Client: A methionine in a target loop sits against two helices of my 84-residue minibinder. The target is a DUF3558 domain-containing protein from Nitrospira sp.

Target sequence: MMSIICRVSIGLCLVSAWAWTPVHAAPQNLCALFTTSEVQTLLGTAVESGETAAMGTGCQWFGKDEESYAIIQAVGPDFWVDPQQAPGYEPIPKLGQSAYSHPDLEGGWRAMVLTPDAAISVVMIGETATRSNTISLVRQVQERRARGK

Starting binder: GLEELIKKVKMYKNLRRLLLGFFAAIGAMLYVPSEKAYEIILYLMPLAKKEMLEQAKKDGVDENIIINFFSELKKYVDEKHAGV

Consultant: That is the target's M55. All structures and outcomes here are computed, and none is measured.

Client: The binder's K13, in helix 2, grazes target E48. How would K13Y change the interaction?

Consultant: The prediction is little change. The tyrosine hydrogen-bonds to E48, perhaps adding little because binder R17 already pairs with that carboxylate.

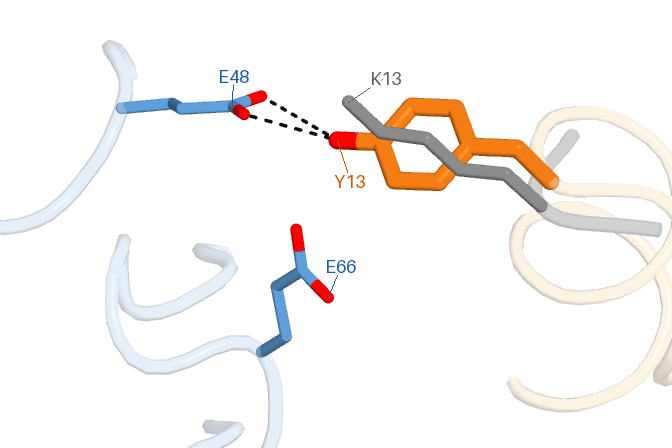
K13Y near target E48 and E66, with the old side chain gray, the new one orange and target residues blue. Only one of the repeated predictions is pictured each time, with dashes for its possible hydrogen bonds; the text counts only contacts that most of the models share.

Client: L44, in helix 3, rests on target M55. I only have budget for improvements. Does L44F qualify?

Consultant: It qualifies; predicted binding goes up. The ring reaches both M55 and target F79, while binder Y43 and A48 gain contact with F79 and M55 respectively. It probably fills this hydrophobic patch more fully. This mutant becomes the parent for further changes.

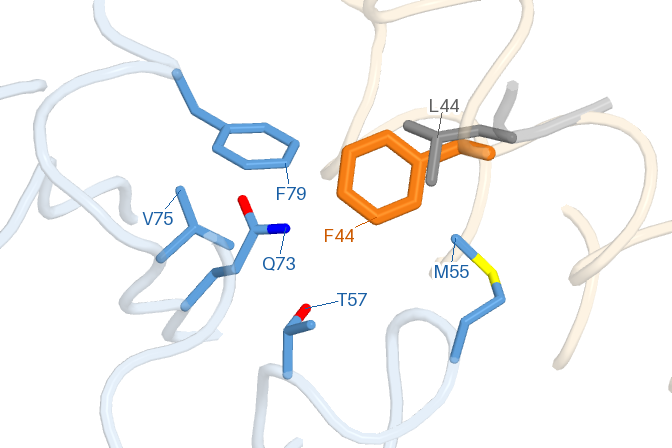
L44F with target M55, T57, Q73, V75 and F79.

Client: G21, in helix 2, lies just off target A54, Q60 and I71. How does G21W stack up against the parent?

Consultant: Far behind it in predicted binding. The indole presses against target A53, M55, T57, G58 and I71, and binder F22, A48 and E51 lose M55. Its bulk probably disrupts a close fit.

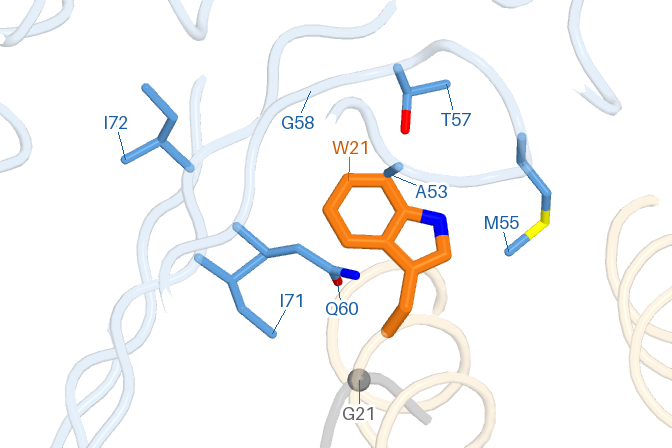
G21W with target A53, M55, T57, G58, Q60 and I71.

Client: Binder A48, in helix 3, touches target M55. Does A48R weaken the interaction?

Consultant: Yes, the predicted loss is large. Arginine finds no steady partner, and binder Y43 loses target F79. A long, charged side chain seems ill suited to this nonpolar spot.

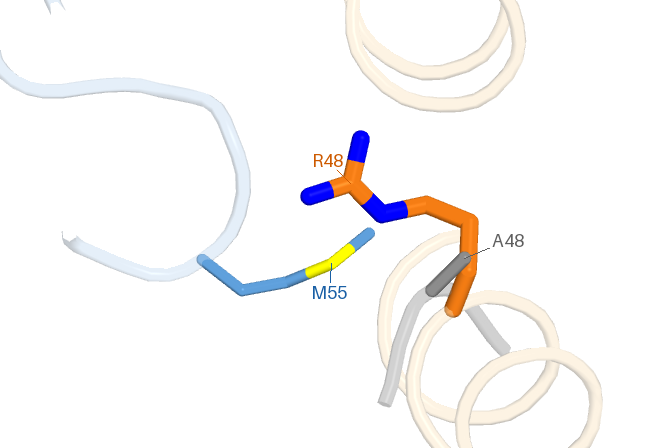
A48R beside target M55.

Client: A25, in helix 2, brushes target A54, M55 and Q73. What would A25R do?

Consultant: It likely wouldn't change predicted binding. Arginine lies along target M55, Q73 and V75, so there appears to be room, but little to gain.

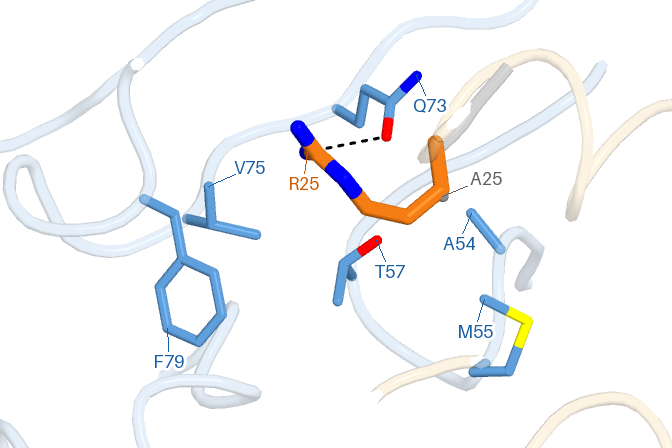
A25R with target A54, M55, Q73 and V75.

Client: Would A25S, replacing that same lightly engaged alanine, earn a place in my budget?

Consultant: It wouldn't; predicted binding is flat. Serine hydrogen-bonds to target Q73, which may merely replace bonds to water. Alanine stays.

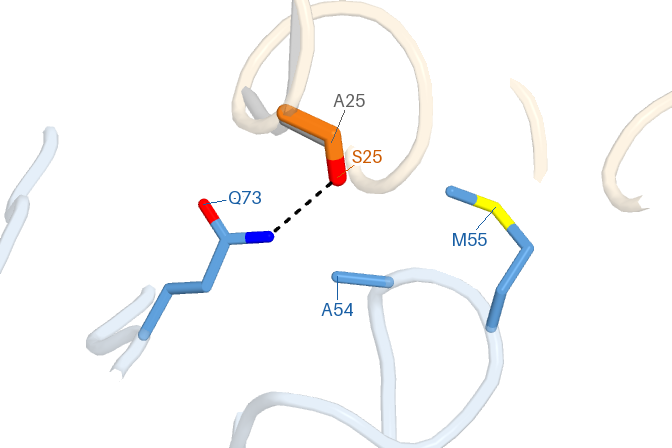
A25S with target A54, M55 and Q73.

Client: A24, in helix 2, contacts target I71, and its backbone hydrogen-bonds to target R110. How does A24R compare with the parent?

Consultant: It is predicted to fall behind. Arginine keeps both contacts, reaches target V123 and forms salt bridges with target D104 and E106. However, binder L20 and F23 lose E106, and K13 loses its bridge to target E66. Accommodating it may cost more than the new pairs repay.

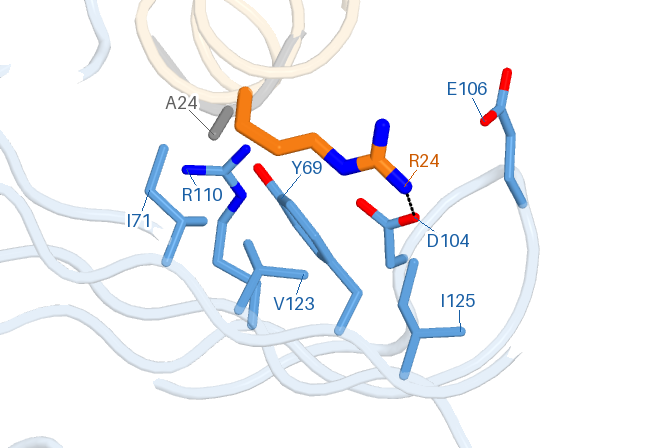
A24R with target I71, D104, E106, R110 and V123.

Client: F22, in helix 2, leans on target M55. Does F22K weaken the interaction?

Consultant: Yes, severely, according to the prediction. Lysine makes no lasting contact, and binder L47 and A48 also come off M55. The ring probably holds together the hydrophobic cluster around that methionine.

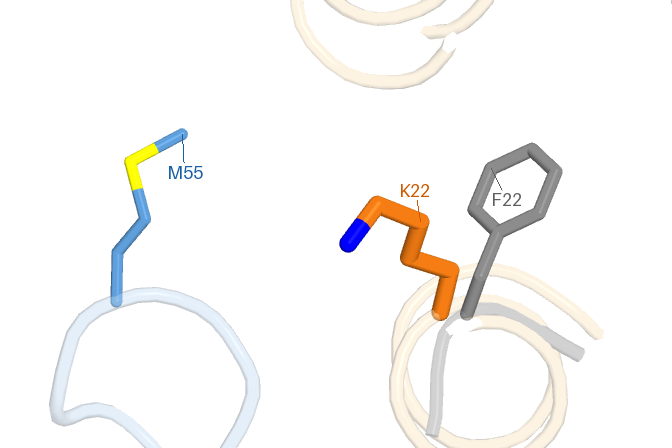
F22K beside target M55.

Client: Back to G21, with its faint contacts to target A54, Q60 and I71. How would G21A affect binding?

Consultant: Little difference is expected. The methyl meets A54, while binder A48 loses target M55. So small an addition apparently fits, without net benefit.

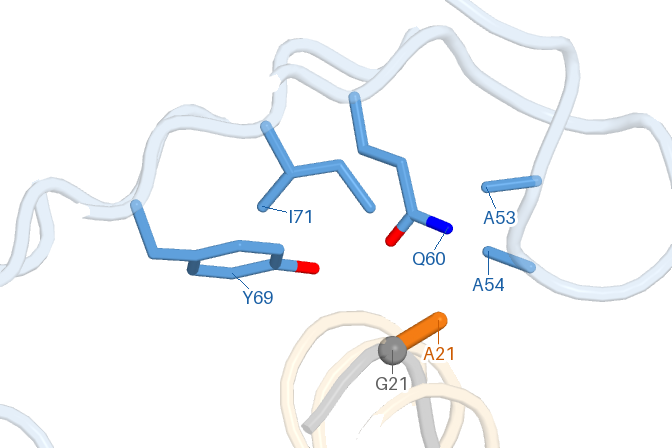
G21A with target A53, A54, Q60, Y69 and I71.

Client: V32, in the loop after helix 2, touches target V81 and P83. Is V32T worth funding?

Consultant: No; modelled binding holds steady. Threonine keeps V81 and gives up P83. Its similar branched shape probably preserves enough of the packing.

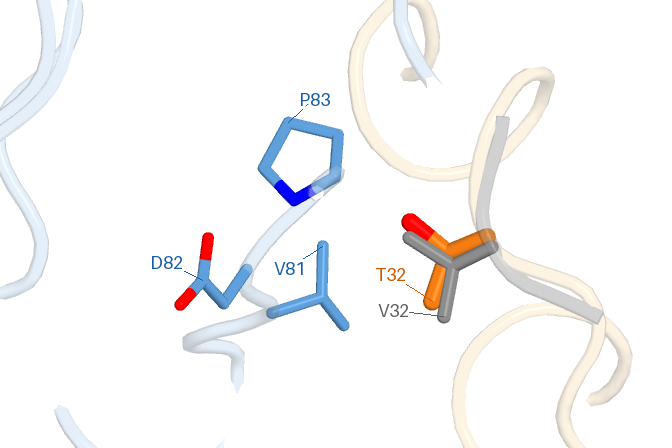
V32T with target V81, D82 and P83.

Client: M29, in helix 2, also rests on target V81. Where does M29L stand against the parent?

Consultant: Roughly level in the prediction. Leucine keeps that contact, suggesting either hydrophobic side chain will serve.

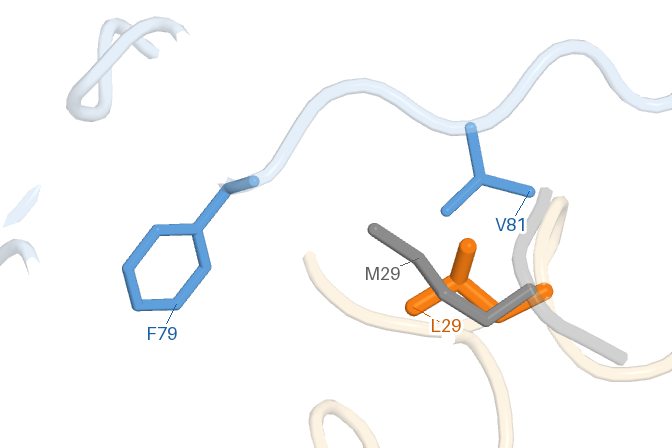
M29L with target F79 and V81.

Client: Binder H81, in helix 4, has no steady contact with the target. Does H81F weaken the interaction?

Consultant: No, the interaction is predicted to tighten. Phenylalanine also stays clear of the target, though binder I40 gains target W18 and binder Y43 gains target V23. Direct contacts don't explain the result; better packing within the binder is one possibility. L44F/H81F is now the parent.

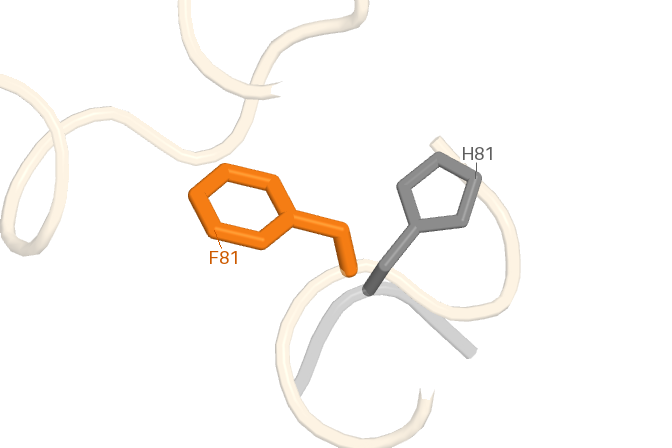
H81F, with no target residue near enough to be drawn.

Client: L20, in helix 2, sits against target F62, Y69 and E106. What would L20A do to the interaction?

Consultant: It would leave predicted binding about the same. Alanine retains only Y69, so the leucine's other contacts may contribute less than they appear to.

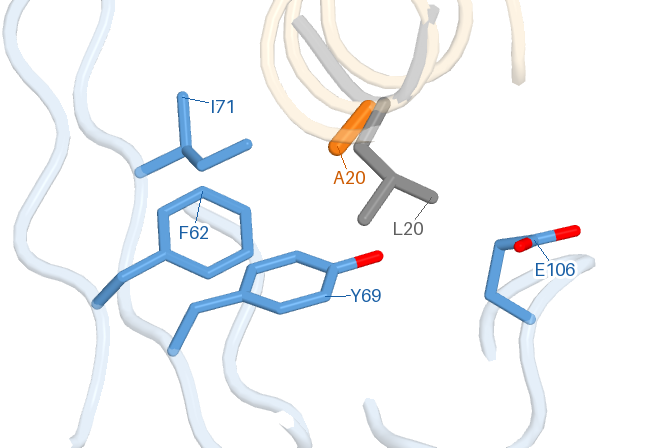
L20A with target F62, Y69, I71 and E106.

Client: G27, in helix 2, skims target L105 and R110. Does G27Q qualify as an improvement?

Consultant: It doesn't; computed binding is flat. Glutamine packs against both and hydrogen-bonds to target D104 and the L105 backbone. Binder F23 loses target E106 and R110, and Y31 loses L105, so gains and losses may cancel.

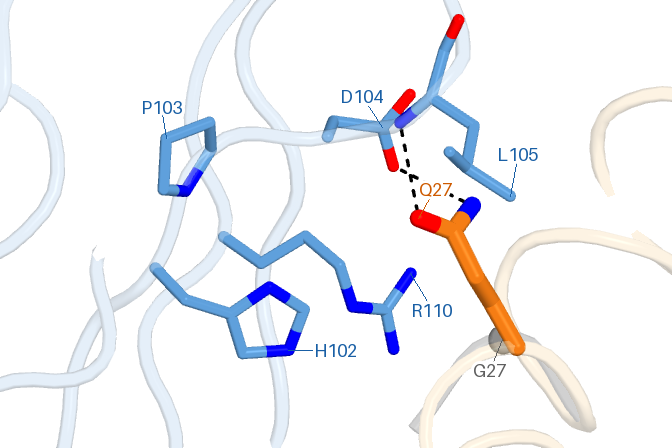
G27Q with target D104, L105 and R110.

Client: K36, in helix 3, touches target W18 and hydrogen-bonds to the backbone of target D78 and W80. How does K36L measure up?

Consultant: About even with the parent, as modelled. Leucine only grazes target D78, W80 and V81. The lost hydrogen bonds were probably worth little, since water competes for such partners.

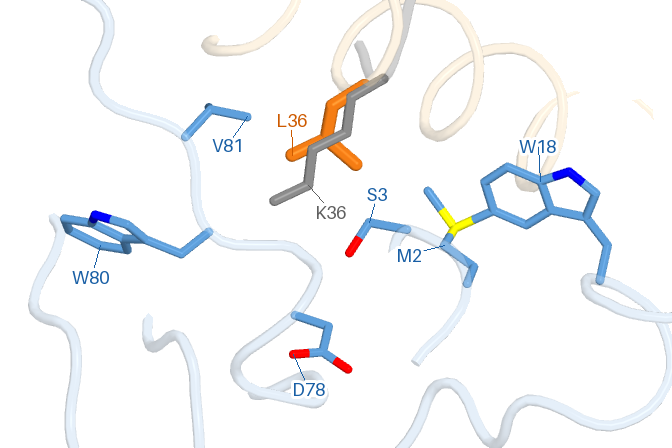
K36L with target W18, D78, W80 and V81.

Client: The parent still has G21, just short of target A54, Q60 and I71. Does G21V weaken binding?

Consultant: Yes, it is predicted to. Valine contacts target A53, A54 and Q60, but binder R17 loses its hydrogen bond to Q60 and binder A48 loses M55. Together with the alanine and tryptophan mutants, this suggests a size limit: a methyl fits, and beyond that the penalty grows with bulk.

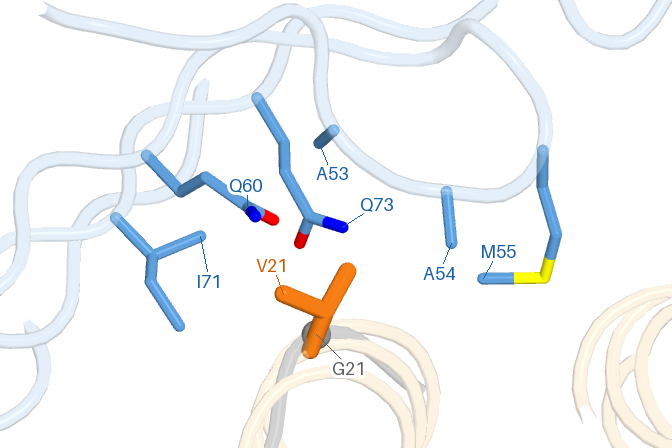
G21V with target A53, A54, M55 and Q60.

Client: How would L20Y change things, given the leucine's contacts with target F62, Y69 and E106?

Consultant: Predicted binding would hardly move. Tyrosine keeps the same partners. Since alanine also comes out level, this position seems tolerant of size.

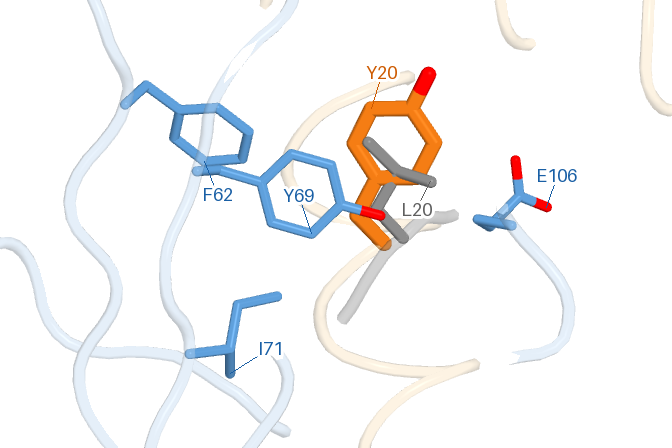
L20Y with target F62, Y69, I71 and E106.

Client: Y43, in helix 3, lies against target V23 and F79. Should I spend on Y43F?

Consultant: Not for affinity, which is predicted to stay level. Phenylalanine keeps both and adds target W18, suggesting the hydroxyl is dispensable.

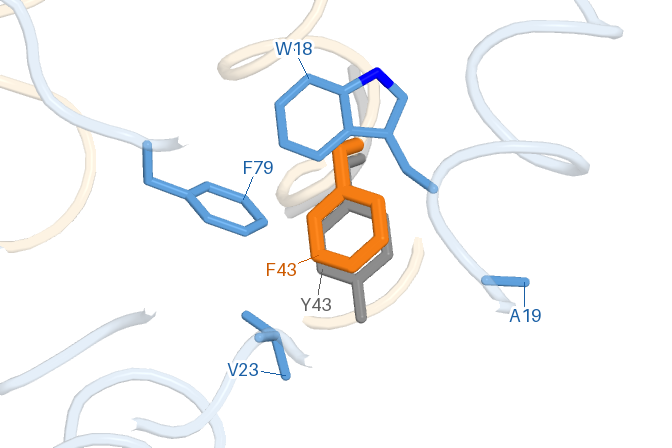
Y43F with target W18, A19, V23 and F79.

Client: Which design comes out best, and what does this target want?

Consultant: L44F/H81F, which is predicted to bind far better than the starting design, with a confidently modelled interface.

Final binder: GLEELIKKVKMYKNLRRLLLGFFAAIGAMLYVPSEKAYEIILYFMPLAKKEMLEQAKKDGVDENIIINFFSELKKYVDEKFAGV

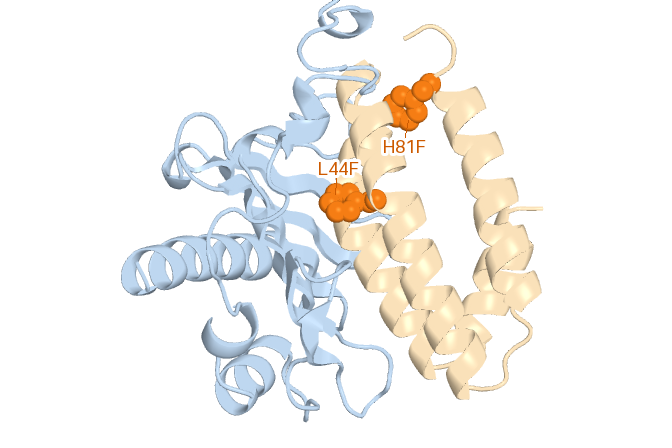
The final complex, with the target pale blue, the binder pale orange and the changed side chains as orange spheres.

Consultant: The predictions favor a hydrophobic cluster around target M55 and F79. On the binder, that means keeping F22, placing an aromatic ring at 44 to span both residues, and leaving A48 small and nonpolar. They also favor phenylalanine at binder position 81, away from the interface.

Where helix 2 approaches the target's strands, they favor glycine or alanine at 21 and alanine over arginine at 24. Binder positions 13, 20, 25, 27, 29, 32, 36 and 43 tolerate the changes tried, without a clear gain. The things to avoid are bulk at 21, long charged side chains at 22, 24 or 48, and counting on extra hydrogen bonds or salt bridges that come at the expense of existing packing.